Q: The target is a dinitrogenase iron-molybdenum cofactor biosynthesis domain-containing protein from an unclassified Psychromonas.

Target sequence: MSYVIALTGGKLAPRFSKAEIFEFYNTQKRKIAVYKNPALDVSGCAGKRLLVNLLIERQCKTVIVRKIGENTLAKLLQASIQVQQGNTRHNIDQLLDDAILETNLLTDASQGVPKKCNGHTEHKGCKGHAG

Starting nanobody, numbered sequentially: QVQLVESGGGVVQAGGSLRLSCAASGSFSSITIMAWYRQAPGNVRRLVAAITSRKGKTNYEDSVRGRFTISRDNAENTVSLQMNSLKPEDTAIYYCNVLGLLEDPDGGPVSWGQGTQVTVSS

The two are predicted to dock like this:
Amino acid sequence: MSYVIALTGGKLAPRFSKAEIFEFYNTQKRKIAVYKNPALDVSGCAGKRLLVNLLIERQCKTVIVRKIGENTLAKLLQASIQVQQGNTRHNIDQLLDDAILETNLLTDASQGVPKKCNGHTEHKGCKGHAG
Amino acid sequence: QVQLVESGGGVVQAGGSLRLSCAASGSFSSITIMAWYRQAPGNVRRLVAAITSRKGKTNYEDSVRGRFTISRDNAENTVSLQMNSLKPEDTAIYYCNVLGLLEDPDGGPVSWGQGTQVTVSS
């Protein structure tokens, strides 16, 4: 069982898919892995798909985010991954404590930001393509 | 310490085929997605193909989709890249690695192998 934090500059990243790295922690809050965000190297839907697949392959319990897109949130919830919304002013220890206690779980895809992760909906976002 | 050894490169005519192989040795507790990358002279190393370890889902760079096939053999702990219909722009050093992995407490830092040169002549 692991907890995953989306980080930029050592802090909770403002946007999940734009984080620099993902740090994995066990239930004792010990760091057990660090990955570069594959969505930074591979653009569009393919990069986001690789990121979601990474989390599924690690069988993580909870991912800690600030903001996350509706489509990505839906995919994580469908894969039975819990999503905890954190505070960008909190340090890693506080973020992990809150996730272990499940204080702010996102339980429905509509709690994510609409297409174009910054809240602007005029751009066509990355959508789940058939297949 | 985990080591990744690439092989199978060579010189081939445009339209030809090559099969690259990647052998992993050591212990990887964080192996999740294996990937092939390539680096042409003067360019950055870029992802070419990836395959998930558990379900075998694949991802390909657009320029190789339909021509390259990534596959794995869990029994031999190897990952292969079948490259068909090769073009001069495929010329590069090809590397394999665990996608994105920077730190693994069981295996230490993951480094790049020597790579394997693929040269496609017109």
């Amino acid at each position: 069982m692991s907890y995953v934090i989306a980080l930029t500059g050592g802090k909770l990243a403002p946007r999940f898919s734009k984080a620099e790295i993902f740090e994995f922690y066990n239930t004792q809050k010990r760091k057990i892995a660090v990955y570069k965000n594959p969505a930074l190297d591979v653009s569009g839907c393919a990069g986001k798909r690789l990121l979601v697949n990474l989390l599924i392959e690690r069988q993580c319990k909870t991912v800690i985010v600030r903001k996350i897109g509706e489509n990505t949130l839906a995919k994580l919830l469908q894969a039975s991954i819990q999503v905890q919304q954190g505070n960008t002013r909190h340090n890693i220890d506080q973020l992990l404590d809150d996730a272990i206690l499940e204080t702010n779980l996102l339980t429905d895809a509509s709690q994510g930001v609409p297409k174009k992760c910054n809240g602007h909906t005029e751009h066509k976002g990355c959508k789940g393509h058939a297949g | 310490q985990v080591q990744l050894v690439e092989s199978g490169g060579g010189v081939v005519q445009a339209g030809g085929s090559l099969r690259l192989s990647c052998a992993a040795s050591g212990s990887f507790s964080s192996i999740t997605i294996m990937a092939w990358y390539r680096q042409a002279p003067g360019n950055v190393r870029r992802l070419v193909a990836a395959i998930t370890s558990r379900k075998g889902k694949t991802n390909y760079e657009d320029s190789v989709r339909g021509r390259f096939t990534i596959s794995r053999d869990n029994a031999e702990n190897t990952v292969s890249l079948q490259m068909n219909s090769l073009k001069p722009e495929d010329t590069a050093i090809y590397y394999c690695n665990v996608l994105g992995l920077l730190e693994d407490p069981d295996g230490g830092p993951v480094s790049w192998g020597q790579g394997t040169q693929v040269t496609v002549s017109s």

A: All structures here are computed, and whether a substitution strengthens, weakens or preserves binding is likewise predicted rather than measured.

Q: The first step puts Thr32Trp in the nanobody's CDR1 and Ala50Arg in CDR2. What happens?

A: The variant ranks far lower, with no reliable pose. Thr32 rests against target Leu54, Glu57 and Arg58, while Ala50 just grazes target Leu50. Both replacements are much larger, so either could crowd the interface.

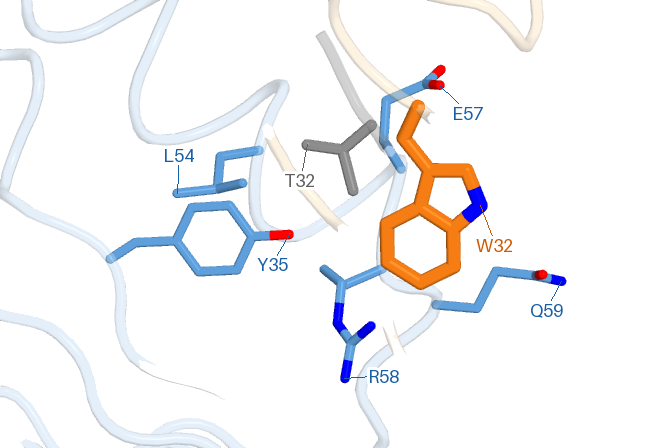
Thr32Trp overlaid on the earlier pose near target Leu54, Glu57 and Arg58, with the old side chain gray, the new one orange and target residues blue. Here and below, any dashes link polar atoms that lie close in one sampled model; only those that persist from model to model count as bonds in the text.

Q: What about Thr32Asn with Ile33Val, both in CDR1?

A: This pair is predicted to be strongly deleterious, and its placement is uncertain. Ile33 lies against target Asn53 and Leu54. Valine shortens that reach and asparagine removes Thr32's methyl group, so both may weaken packing on the target's helix.

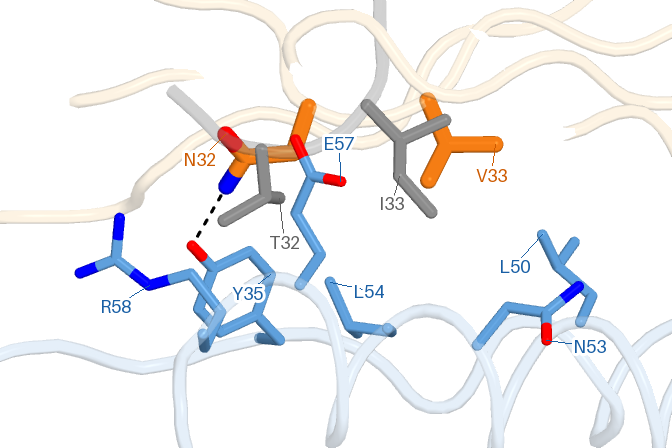
Thr32Asn and Ile33Val near target Asn53, Leu54, Glu57 and Arg58.

Q: And Ile33Thr, Arg54Glu and Leu102Tyr, one in each CDR?

A: They rank far lower, leaving no trustworthy pose. Arg54 contacts target Glu57 and Gln59, and Leu102 lies along target Val34, Tyr35 and Lys36. Possible causes include a new negative charge beside target Glu57, added polarity at 33 and added bulk at 102.

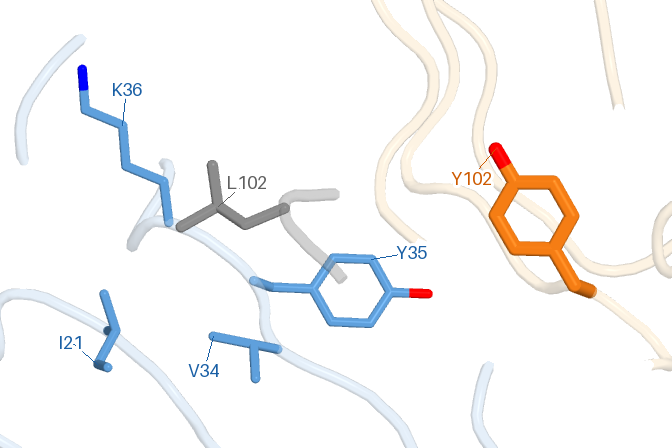
Leu102Tyr overlaid on the earlier pose beside target Val34, Tyr35 and Lys36.

Q: How does Asp104Leu in CDR3 fare?

A: It is predicted to bind more weakly. Either residue only brushes target Ile32. Elsewhere, Ser30 and Arg54 lose hydrogen bonds to target Tyr35 and Gln59, and Thr32 leaves target Leu54. The aspartate may help indirectly, by shaping the loop.

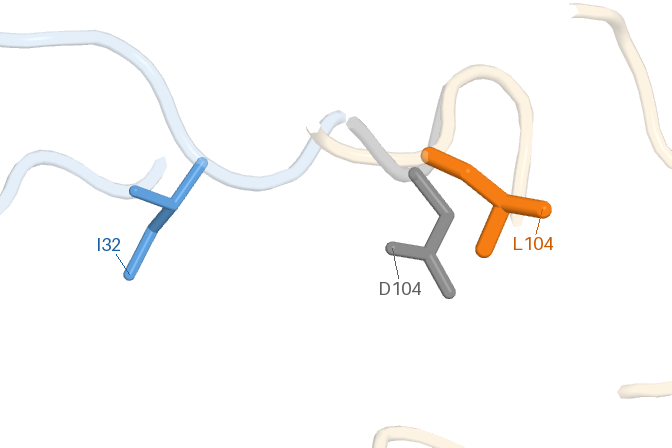
Asp104Leu beside target Ile32.

Q: Next come Arg54His in CDR2 and Glu103Arg in CDR3.

A: Together they are predicted to be harmful. His54 hardly reaches target Glu57 and gives up the contacts with target Gln59. Arg103 keeps the backbone hydrogen bond to target Val34, but cannot replace glutamate's salt bridge to target Lys31. Either loss could matter.

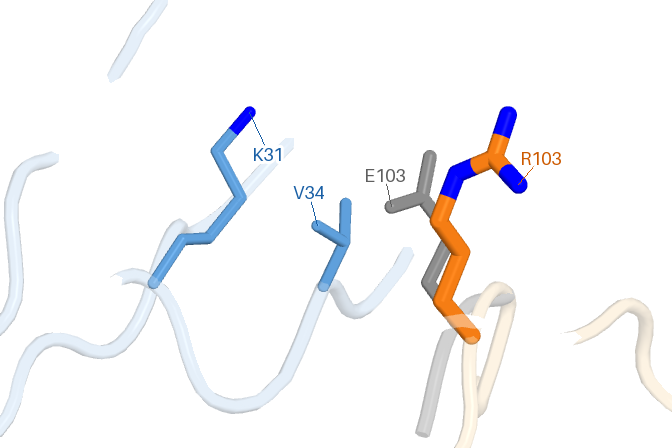
Glu103Arg near target Lys31 and Val34.

Q: What does Leu99Ile do in CDR3?

A: It is predicted to be neutral. Isoleucine keeps leucine's contact with target Leu50 and adds one with target Pro38. This nonpolar patch seems to accept either shape. The starting design remains the current lead.

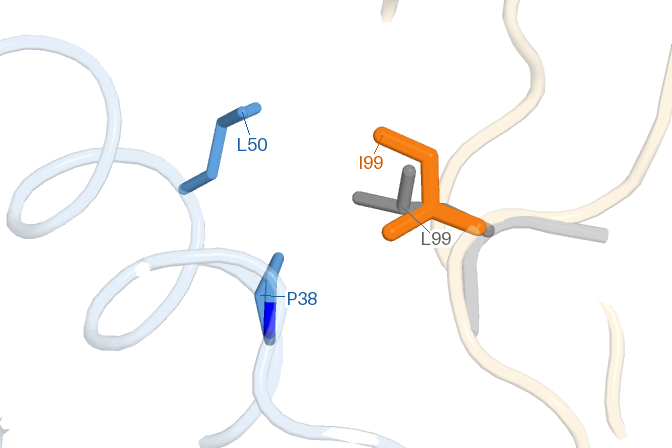
Leu99Ile with target Pro38 and Leu50.

Q: And the same exchange further along, Leu101Ile?

A: That ranks far lower, with no dependable pose. Leu101 packs against target Tyr35. Isoleucine is the same size but branches closer to the backbone, which may suit this part of CDR3 poorly.

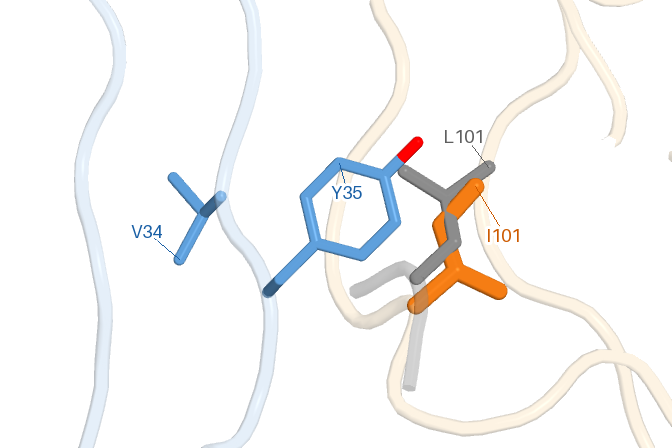
Leu101Ile near target Val34 and Tyr35.

Q: Suppose CDR3 takes Leu99Asn, Glu103Leu and Pro105Phe.

A: The combination is predicted to destabilize the complex severely, and no clear pose emerges. It puts a polar group where Leu99 meets target Leu50, removes the charge pairing with target Lys31, and replaces a rigid proline resting on target Ile32. Their separate effects are unknown.

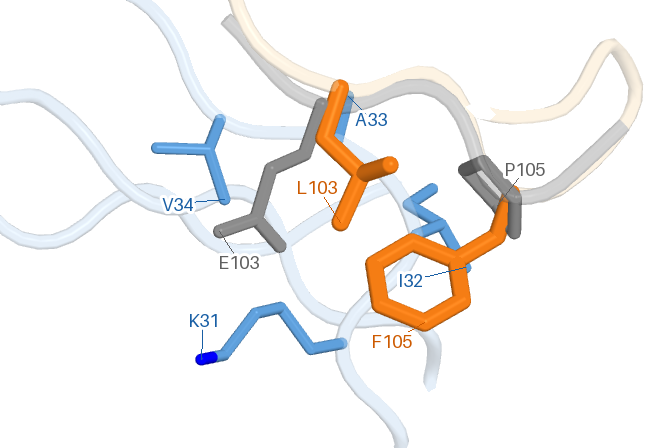
Glu103Leu and Pro105Phe near target Lys31, Ile32 and Val34.

Q: What about Thr52His in CDR2?

A: It is predicted to be very harmful, and the binder's position becomes uncertain. Thr52 nestles against Asn53 and Glu57 on the target's helix, where a histidine ring probably lacks room.

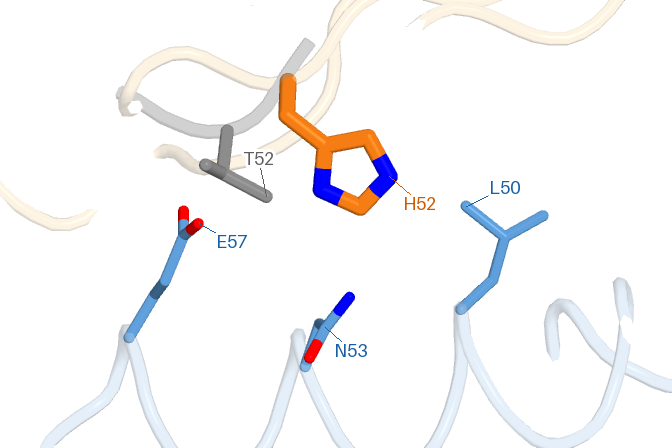
Thr52His near target Leu50, Asn53 and Glu57.

Q: How does Leu101Phe in CDR3 compare?

A: It ranks lower. The ring still meets target Tyr35, but Thr32 loses target Leu54, and Ile33 and Thr52 lose target Asn53. The extra bulk may nudge the other loops off the helix.

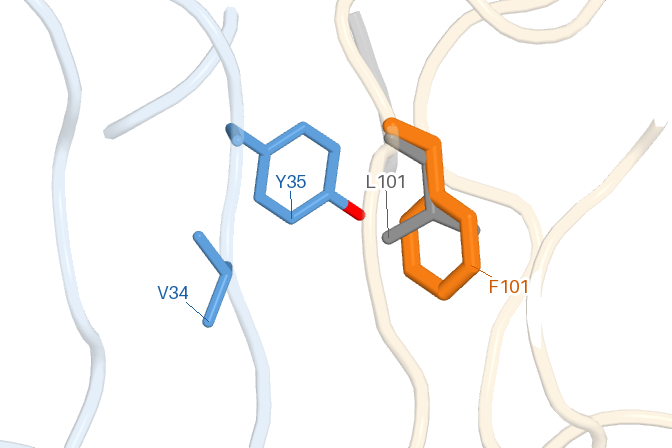
Leu101Phe beside target Val34 and Tyr35.

Q: Now take Ser30Lys, Arg54Asn and Leu99Tyr, across all three CDRs.

A: Predicted binding is much weaker, without a credible pose. Ser30 hydrogen-bonds to target Tyr35 and Arg58, and lysine could be repelled by the latter. Asparagine shortens the reach toward target Gln59, and tyrosine adds bulk near target Leu50. Any of these may contribute.

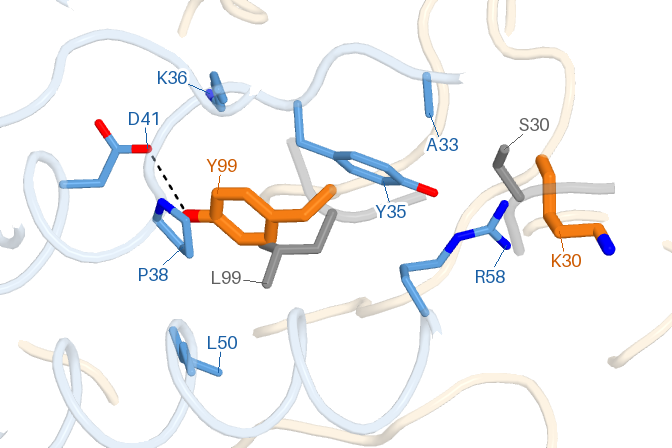
Ser30Lys and Leu99Tyr near target Tyr35, Leu50 and Arg58.

Q: What does Gly108Pro in CDR3 do?

A: It is predicted to be beneficial, and becomes the current lead. Neither residue holds a lasting contact with the target, and Arg54 loses its hydrogen bond to target Gln59, so contacts do not explain the gain. Proline may stiffen the loop in a useful shape.

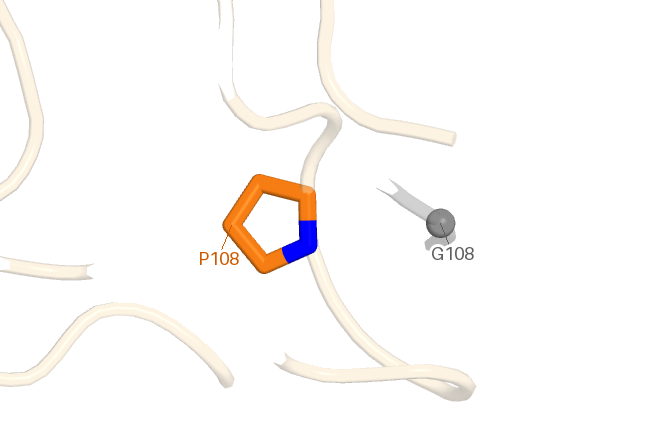
Gly108Pro, with the old binder overlaid on the new pose and no target residue close enough to draw.

Q: With Pro108 in place, how does Leu101Ile fare?

A: Again it ranks far lower. This time isoleucine visibly packs against target Tyr35, as leucine does, and Asn59 even gains a hydrogen bond to target Arg49. The contacts leave the drop unexplained.

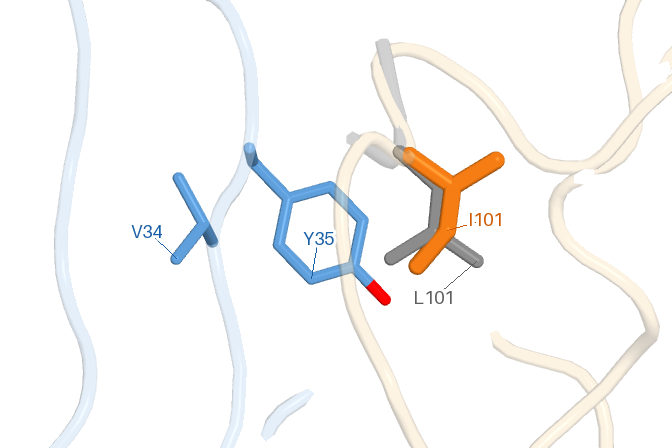
Leu101Ile in the Pro108 design, beside target Val34 and Tyr35.

Q: And Lys55Leu in CDR2 with Leu101Pro in CDR3?

A: The pair is predicted to bind more tightly, and both are carried forward. Lys55 only skims target Glu57, whereas Leu55 packs against target Ile56 and hydrogen-bonds through its backbone to target Glu57. Pro101 stays on target Tyr35.

The wider interface shifts too. Thr32 gains target Tyr35, framework Leu47 gains target Leu50, and Thr52 forms a hydrogen bond to target Glu57. Ile33 leaves target Asn53, while Asn59 and Leu99 leave target Leu50. This step cannot divide the credit.

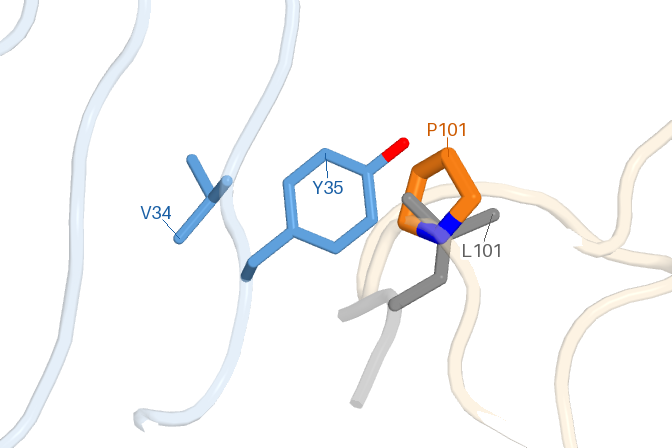
Leu101Pro beside target Val34 and Tyr35.

Q: What follows from Arg54Asn in CDR2, plus Leu99Phe and Glu103Tyr in CDR3?

A: These are predicted to be deleterious. Asn54 retains only a backbone hydrogen bond to target Glu57, losing arginine's packing there and on target Gln59. Leu99 now touches target Tyr35, Pro38 and Leu54, but phenylalanine keeps only Pro38. Tyr103 packs against target Val34 without glutamate's hydrogen bond. A new salt bridge from Asp62 to target Arg49 apparently cannot compensate.

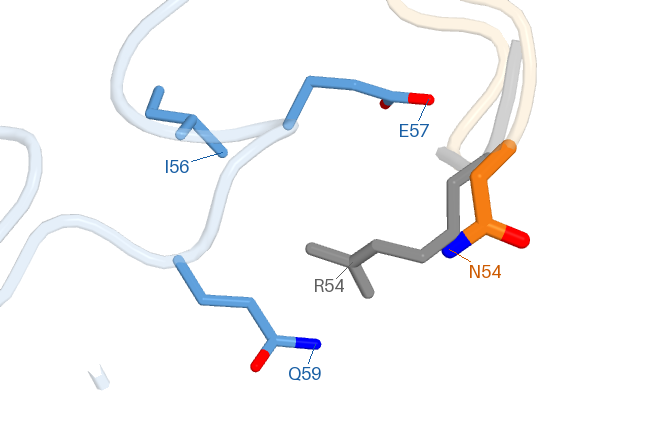
Arg54Asn near target Ile56, Glu57 and Gln59.

Q: What if Leu55Lys restores the original CDR2 residue?

A: The reversal ranks lower, so Leu55 contributes in its own right and stays. Lysine makes the same contacts with target Ile56 and Glu57. The difference is plausibly chemical, since leucine offers the isoleucine a nonpolar partner with no charge to keep hydrated.

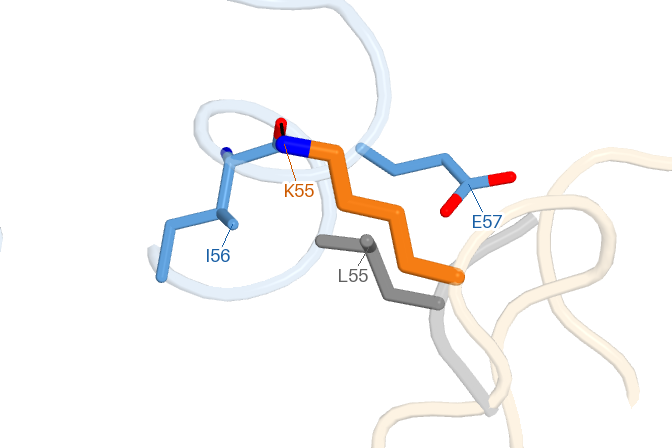
Leu55Lys beside target Ile56 and Glu57.

Q: How about Lys57Leu in CDR2, with Gly100Met and Leu102Ile in CDR3?

A: The three are predicted to stabilize the complex, giving a new current lead. Leu57 keeps lysine's contacts with target Asn53 and Ile56, and Met100 only grazes target Tyr35. Ile102 preserves the backbone hydrogen bond to target Val34 and the packing along Val34, Tyr35 and Lys36. Thr32 loses target Glu57, and Glu103 its hydrogen bond to target Val34. More nonpolar cover for target Ile56 might help, but no substitution is isolated.

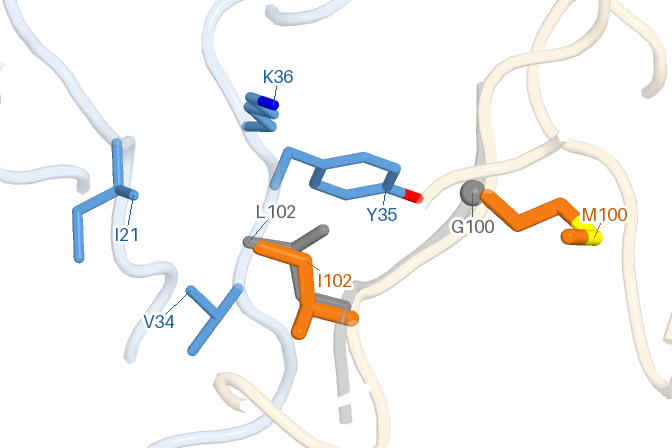
Leu102Ile and Gly100Met near target Val34, Tyr35 and Lys36.

Q: Which design ranks highest overall?

A: That one, which ranks far above the start and has a confidently predicted interface. It carries Lys55Leu, Lys57Leu, Gly100Met, Leu101Pro, Leu102Ile and Gly108Pro.

Final sequence: QVQLVESGGGVVQAGGSLRLSCAASGSFSSITIMAWYRQAPGNVRRLVAAITSRLGLTNYEDSVRGRFTISRDNAENTVSLQMNSLKPEDTAIYYCNVLMPIEDPDGPPVSWGQGTQVTVSS

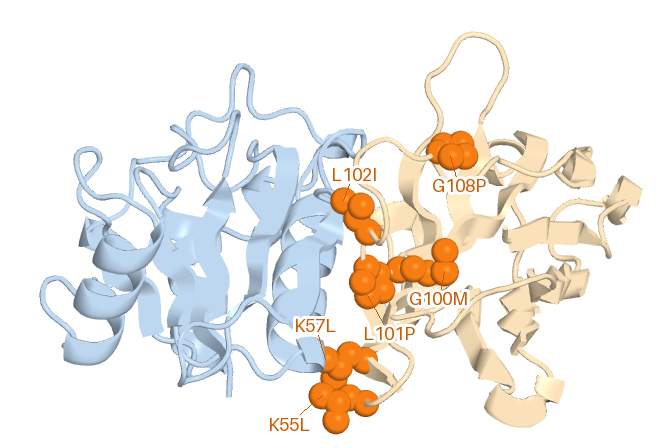
The final complex, with the target pale blue, the binder pale orange and side chains that differ from the start as orange spheres.

Q: What does this target want from a binder?

A: The predictions favor gripping both its helix and its Val34 to Lys36 strand. On the helix, they favor a small Thr52 against target Asn53 and Glu57, and nonpolar leucine by target Ile56, most clearly at binder position 55. Thr32, Ile33 and the long Arg54 also hold this region, though they are only ever changed alongside other residues. Binder Asn59, Tyr60 and Asp62 supply polar partners for target Arg49.

Around the strand, the predictions favor aliphatic side chains: leucine or isoleucine at 99, leucine or proline at 101 against target Tyr35, and leucine or isoleucine at 102, whose backbone pairs with target Val34. Pro108 is favored despite making no steady contact.

They disfavor histidine at 52, lysine at 55, isoleucine or phenylalanine at 101, and leucine at 104. Added bulk at 32, 50 or 99 also appears only in lower-ranked designs, though always in combination, so that warning is less certain.